Q: The target is a bacterial HPt domain-containing protein, with this sequence: MLKGPPSESGRFRKRKPASDTGNKIRPINFERAITVFDGDETFLRKLLKDFLKNAEGQIQNIRQGISDKNPEIVWREAHSVKGSAMNLTANNLSDLAFELEKIGKSGILEGSAEVLEKLETAFYCLKTYVKDKFEEPKKRGADHENPDCR

The starting minibinder is: SRRRRRKLRLYMRLIGAPGPHAEEIKQKFDDLVDKYDEEDEEITWEDVEKFLEKFKDKLEEDDYEDLRENIKDFFEEYVQ

Co-folded model of the target and the binder:
Amino acid sequence: MLKGPPSESGRFRKRKPASDTGNKIRPINFERAITVFDGDETFLRKLLKDFLKNAEGQIQNIRQGISDKNPEIVWREAHSVKGSAMNLTANNLSDLAFELEKIGKSGILEGSAEVLEKLETAFYCLKTYVKDKFEEPKKRGADHENPDCR
Amino acid sequence: SRRRRRKLRLYMRLIGAPGPHAEEIKQKFDDLVDKYDEEDEEITWEDVEKFLEKFKDKLEEDDYEDLRENIKDFFEEYVQ
């Protein structure tokens, strides 16, 4: 019937070593982002805080655009989220926003709700990660670090 | 320095202005920074303020003031 996946003989198979997977799973490449901002964590914190507020609204606009069957709103907002996330090295968020941008530009919103769900999850993971990394004032009582955040 | 101009560019790309002109404003600011990079000159707050005034008509008044204040705070703390 169906064979198991073909084995990659001799080649180092990407067996989720913590180092490789950890870099891809993290919502943002913090070391790269800090380098872009000359090691100024205070400024990076301000940028991330302001970005999160802005992106949350944009993601809600995408949700509304899908509900209203308005592809232009979907791709315009997704394009903006993609660009902002890319500049912050939030690559997973950026990739998902790019998928929504492509769907919106096609004019056919089939599949957009599933991608939006993934985008919203990635956004929550980024938001949680930023709170934990920068110790926001109400961080105590966080019940989980974000193991379902990829 | 070029690093300071890059940080200003990134701040505008990330924060920018709200509304339907957001991408235009980001792109025009990018062009401004490119011009200063090409000449290796520093951007002053007056340069940034004059840029923002060109787009004042394209923003609601409170959005303009919020954008201006946010960029000014960044500029005073990090660019100059």

A: Every structure and binding outcome here comes from computation, not from experimental measurement.

Q: What does K7L/Y11M/L14Q do to the starting design?

A: It is predicted to impair binding. In the starting binder's first helix, Lys7 has no lasting contact, Tyr11 rests against target Leu47, and Leu14 meets target Leu47, Ser84 and Leu88. The mutant cannot be placed reliably, so its contacts are unknown. Polar glutamine may suit those leucines poorly, but the mutations are not tested separately. The start remains the incumbent.

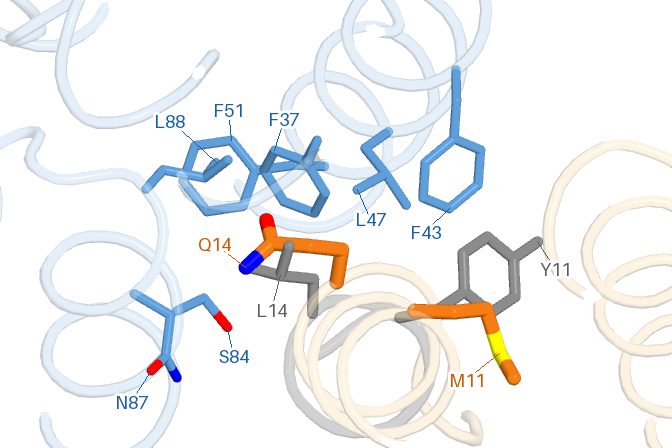
L14Q and Y11M, overlaid on the earlier pose near target Leu47, Ser84 and Leu88, with old side chains gray, new ones orange and target residues blue. Here and below, any dashes link polar atoms that lie close in one sampled model; the description keeps to bonds found in a majority of the models.

Q: What about K7N/L10R/L14V?

A: This combination is predicted to improve binding, and it becomes the incumbent. Binder Asn7 now lies against target Phe43. Arg10 keeps the contact Leu10 had with target Phe37, adding a salt bridge to Asp38 and a hydrogen bond to the Val36 backbone. Val14 retains target Leu47 and Leu88, reaches Phe51, and hydrogen-bonds to Ser84 through its backbone. Arginine plausibly suits an aromatic ring beside an acid, offering both a hydrocarbon stem and a charged tip, though the gain belongs to the whole set.

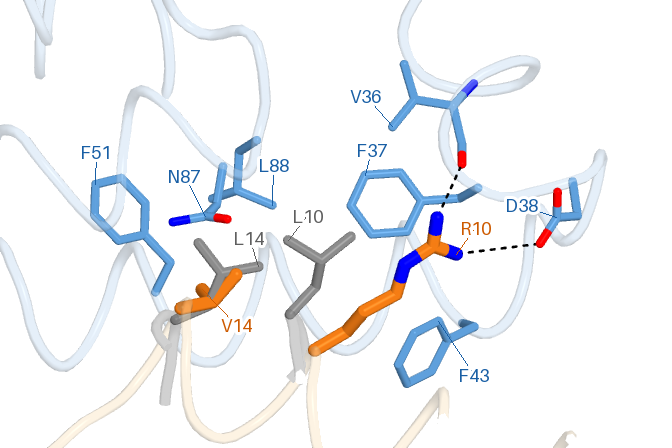
L14V and L10R among target Val36, Phe37, Asp38, Phe51 and Leu88.

Q: How does R6H/N7M/Y11N fare?

A: It is predicted to impair binding severely, so the incumbent stays. There, binder Arg6 forms a salt bridge with target Asp38, Asn7 touches Phe43, and Tyr11 lies along Lys46, Leu47 and Asp50, hydrogen-bonding to the last. The mutant has no dependable pose. Losing a positive charge and a broad aromatic ring together is a plausible cause.

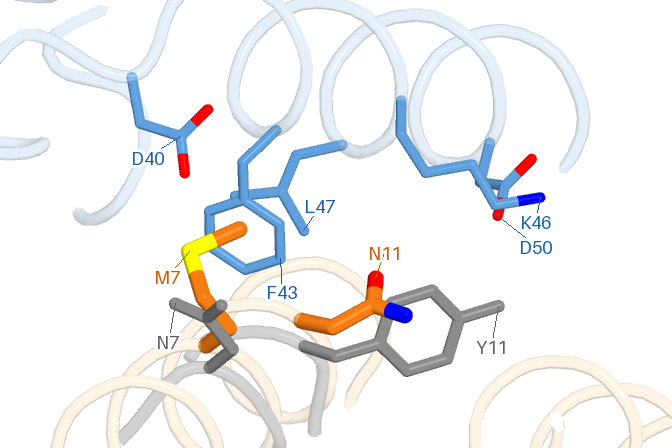
Y11N and N7M, overlaid on the earlier pose beside target Phe43, Lys46, Leu47 and Asp50.

Q: And R10K alone?

A: The swap is predicted to impair binding and is dropped. Like arginine, binder Lys10 touches target Phe37 and hydrogen-bonds to the Val36 backbone, but the salt bridge to Asp38 disappears. Elsewhere, binder Glu23 loses a hydrogen bond to target His79. Positive charge alone seems insufficient: arginine's longer reach and branched tip probably let it engage Val36 and Asp38 together.

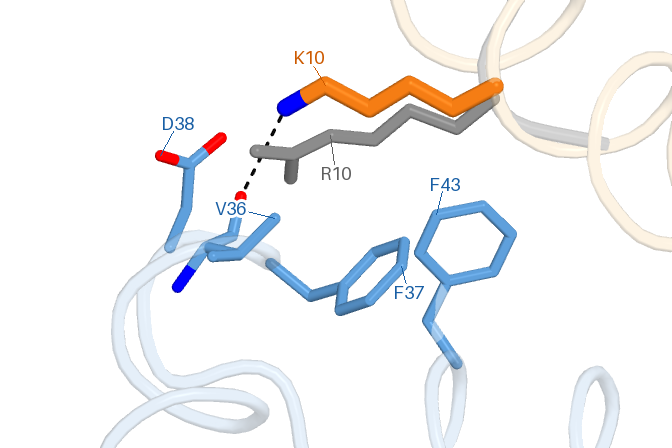
R10K beside target Val36, Phe37, Asp38 and Phe43.

Q: What happens with R3Y, near the start of the first helix?

A: Predicted binding is essentially unchanged, and the incumbent stands. Binder Arg3 has a salt bridge with target Asp40, whereas Tyr3 hydrogen-bonds to that residue and leans against Asp38. Either the new contacts compensate, or this position contributes little.

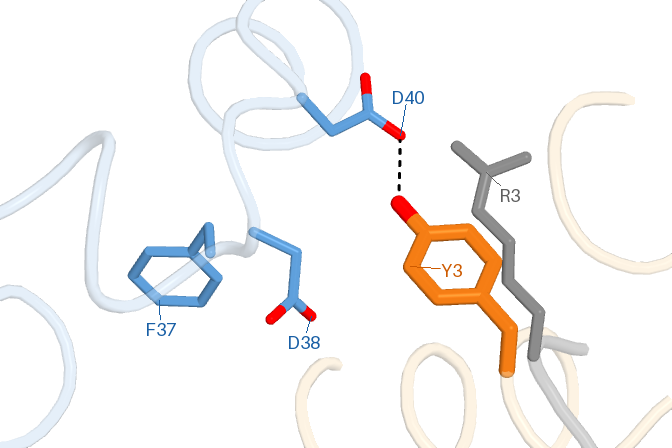
R3Y near target Phe37, Asp38 and Asp40.

Q: Suppose it comes with other mutations, as R3Y/Y11F/P20Y?

A: That is predicted to impair binding greatly, and it is discarded. This time binder Tyr3 holds no lasting contact. Phe11 keeps target Leu47 but loses Lys46 and Asp50, lacking the hydroxyl for tyrosine's hydrogen bond. In the binder's loop, Tyr20 rests against target Arg76, where Pro20 made a backbone hydrogen bond. Since R3Y alone is neutral, suspicion falls on the missing hydroxyl or on replacing a proline that may shape the loop.

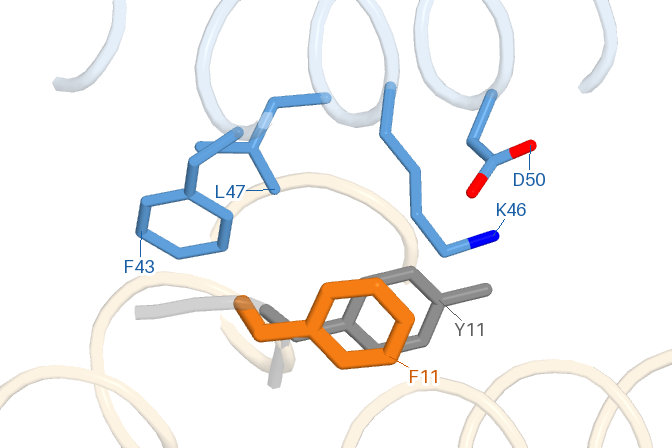
Y11F next to target Phe43, Lys46, Leu47 and Asp50.

Q: What does N70Q do in the fourth helix?

A: It is predicted to improve binding and joins the incumbent. Binder Asn70 has no persistent partner, while Gln70 hydrogen-bonds to target Asn54. The extra methylene probably brings the amide within reach. Binder Ile15 loses its backbone hydrogen bond to the same Asn54, so the exchange appears worthwhile.

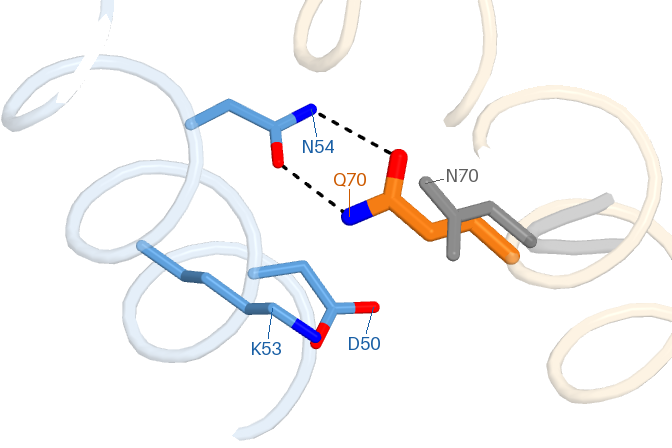
N70Q facing target Asp50, Lys53 and Asn54.

Q: And R68Y, in the same helix?

A: The prediction shows no real change in binding, so it is not adopted. Neither arginine nor tyrosine at binder position 68 keeps contact with the target, which fits that indifference.

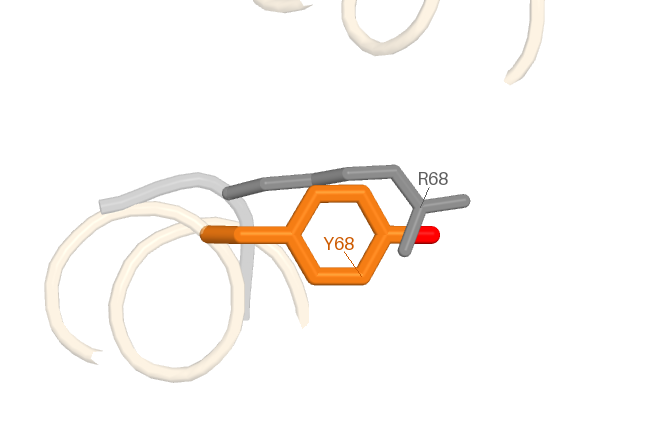
R68Y, with no target residue close enough to draw.

Q: What comes of R6N/V14I/I15T?

A: Together they are predicted to impair binding, leaving the incumbent in place. Binder Asn6 gives up arginine's salt bridge to target Asp38. Ile14 adds target Phe37, Phe51 and Asn87 to valine's contacts. Thr15 stays against target Asp50, as Ile15 does, and gains a backbone hydrogen bond to Asn54, while binder Gln70 loses its bond there. Binder Arg13 also gains a backbone hydrogen bond to target Ser84. The added contacts apparently fail to make up for the lost ones.

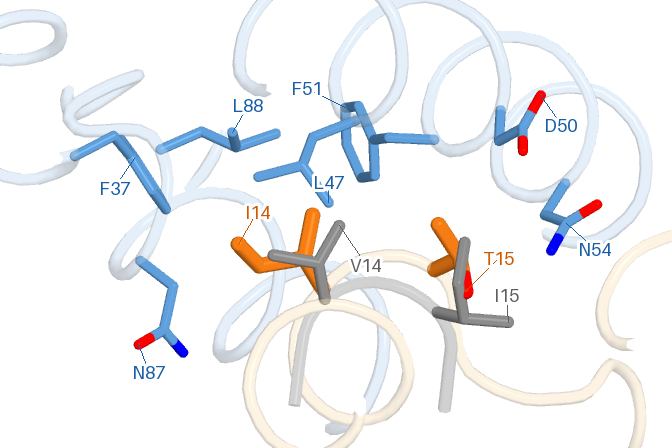
V14I and I15T among target Phe37, Leu47, Asp50, Phe51, Asn54 and Asn87.

Q: How about R10K/G19D/Q70H?

A: This set is predicted to impair binding sharply and is not kept. Binder Lys10 retains only target Phe37, losing Val36, Asp38 and Phe43. His70 lies against target Asp50 and Lys53 without glutamine's bond to Asn54. Asp19, replacing a loop glycine with no lasting contact, grazes target Glu77, a like charge. Binder Ile15 gains target Phe51, and binder Phe74 loses target Lys46. R10K is unfavorable even alone, and the other mutations may deepen the loss.

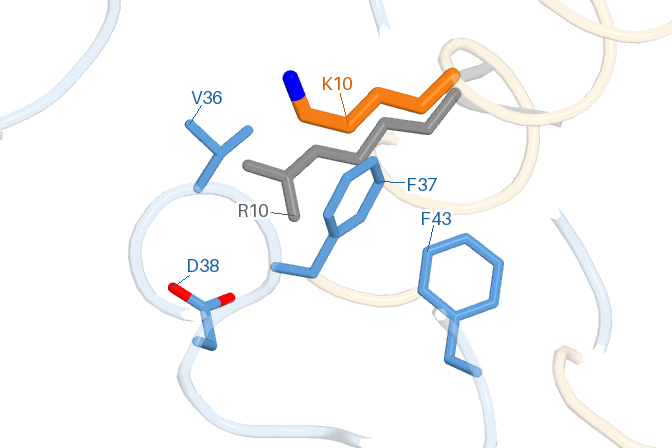
R10K with target Val36, Phe37, Asp38 and Phe43.

Q: What does N7H change?

A: Binding is predicted to stay about level, and the incumbent keeps Asn7. Both binder side chains sit against target Phe43, so the larger ring seems to offer no advantage.

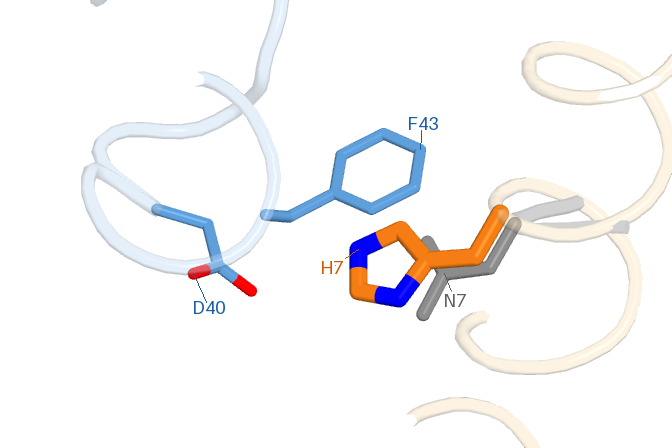
N7H near target Asp40 and Phe43.

Q: What is the result of G19H/F74R/Y78S?

A: The mutations are predicted to impair binding heavily, so none is retained. In the incumbent's fourth helix, Phe74 and Tyr78 both cover target Phe43 and Lys46. Arg74 instead forms a salt bridge with target Asp50, and Ser78 has no lasting contact. Binder His19 only brushes target Glu77, and binder Arg10 loses target Phe43. Uncovering that hydrophobic ring may cost more than the salt bridge returns, although replacing the loop glycine could also matter.

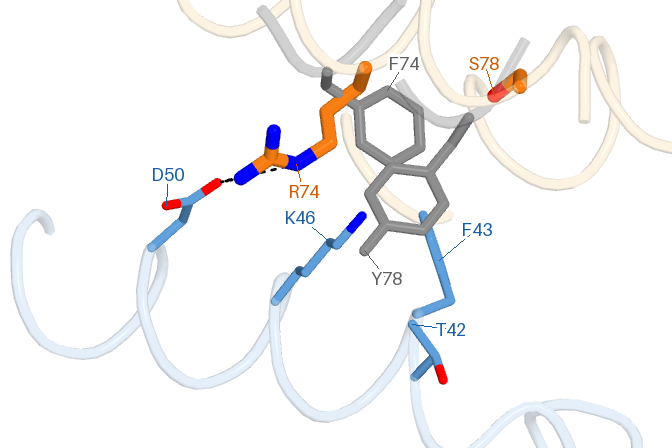
F74R and Y78S opposite target Thr42, Phe43, Lys46 and Asp50.

Q: And I15Y, in the loop after the first helix?

A: This single mutation is predicted to impair binding by a large margin and is set aside. Binder Ile15 rests against target Asp50, whereas Tyr15 lies against Asn54 instead. The long, rigid ring may not fit where isoleucine does, but that shift in contacts does not fully explain so large a loss.

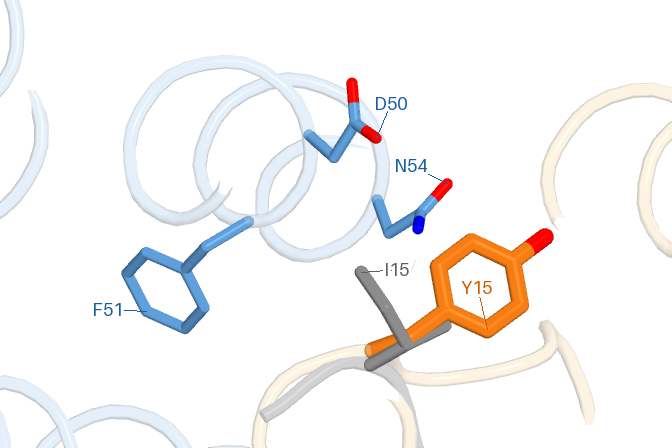
I15Y beside target Asp50, Phe51 and Asn54.

Q: What about R3N/R6Y/P20D?

A: It is predicted to impair binding, and the incumbent holds. Binder Asn3 loses the salt bridge to target Asp40, and Tyr6 offers Asp38 a hydrogen bond in place of a salt bridge. Asp20 touches target Arg76 just as Pro20 does, with no salt bridge despite their opposite charges. Removing positive charge from beside the target's acidic residues is a likely contributor.

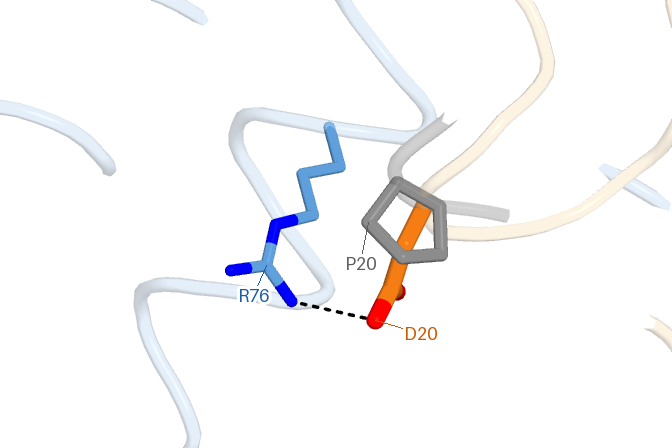
P20D next to target Arg76.

Q: What happens when V14G removes a side chain altogether?

A: Predicted binding hardly moves, and Val14 stays. Binder Gly14 only skims target Leu47, Phe51, Ser84 and Leu88, without valine's backbone hydrogen bond to Ser84. Its neighbors may compensate: Tyr11 gains target Phe43, Ile15 gains target Leu47, and Arg13 makes a backbone hydrogen bond to target Asn87. Filling this hydrophobic spot therefore seems optional.

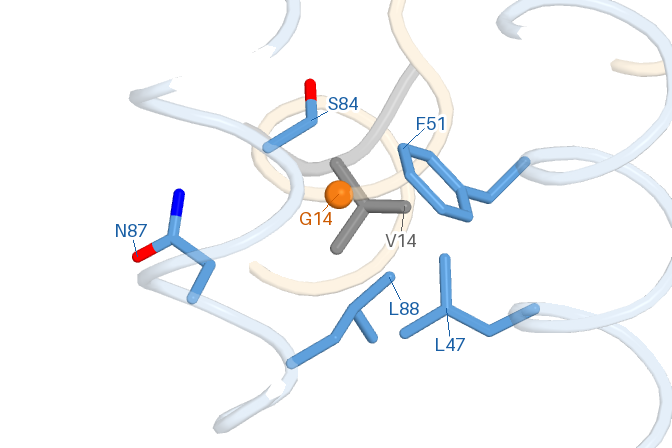
V14G among target Leu47, Phe51, Ser84, Asn87 and Leu88.

Q: How does R3Q/R68Y/Y78L do?

A: It is predicted to improve binding and becomes the incumbent. Binder Gln3 gives up the salt bridge to target Asp40 and just grazes Asp38. Position 68 still has no partner, and Leu78 loses tyrosine's contacts with target Phe43 and Lys46. These contacts do not explain the gain. R68Y alone is neutral, and neither of the other mutations is isolated.

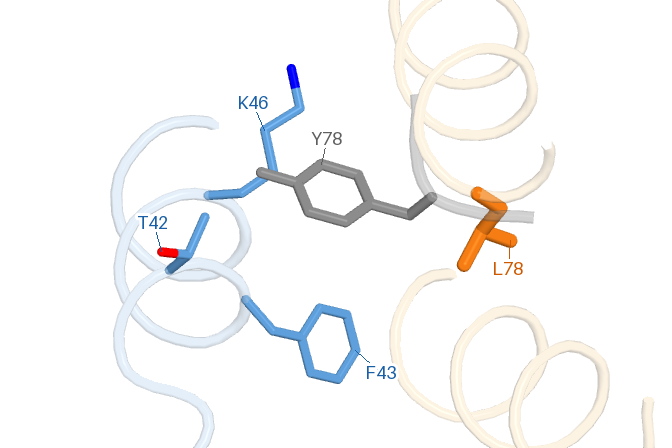
Y78L near target Thr42, Phe43 and Lys46.

Q: Which design is best overall?

A: That last one, carrying R3Q/K7N/L10R/L14V/R68Y/N70Q/Y78L. It is predicted to bind far better than the start, with a confidently modelled interface. Its sequence is: SRQRRRNLRRYMRVIGAPGPHAEEIKQKFDDLVDKYDEEDEEITWEDVEKFLEKFKDKLEEDDYEDLYEQIKDFFEELVQ

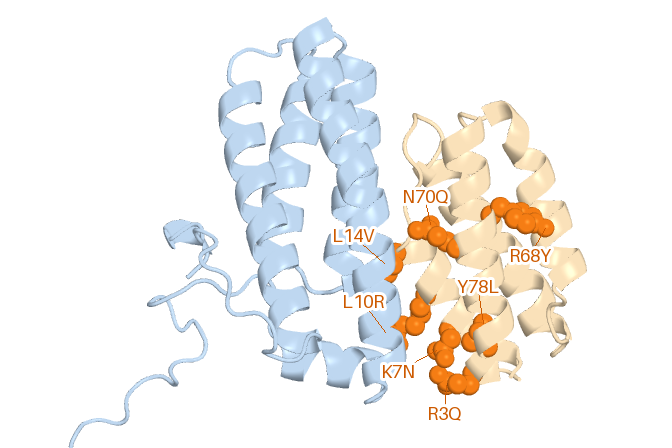
The whole final complex, with the target pale blue, the binder pale orange and side chains that differ from the start as orange spheres.

Q: What does this target want from a binder?

A: The predictions favor arginine at binder position 10, spanning target Val36, Phe37, Asp38 and Phe43, and glutamine at 70, reaching target Asn54. At 15 they prefer isoleucine, against target Asp50, to tyrosine.

They also favor keeping binder Arg6 paired with target Asp38, Tyr11 across Leu47 and Asp50, and Phe74 over Phe43 and Lys46, though that evidence comes only from combined mutations. Binder Val14 suits target Leu47, Phe51 and Leu88, yet glycine is tolerated, and position 7 accepts asparagine or histidine. Positions 3, 68 and 78 need no firm contact.

The final model also has backbone hydrogen bonds from binder Gly16 and Gly19 to target Asn54 and Glu77, binder Glu23 against target His79, and binder Lys26 hydrogen-bonded to target Ser80 and Ser84. None of these positions is tested alone.

The predictions argue against lysine at 10 and tyrosine at 15, and more tentatively against replacing binder Arg6, Tyr11, Gly19, Pro20 or Phe74. Extra contacts alone do not guarantee better predicted binding.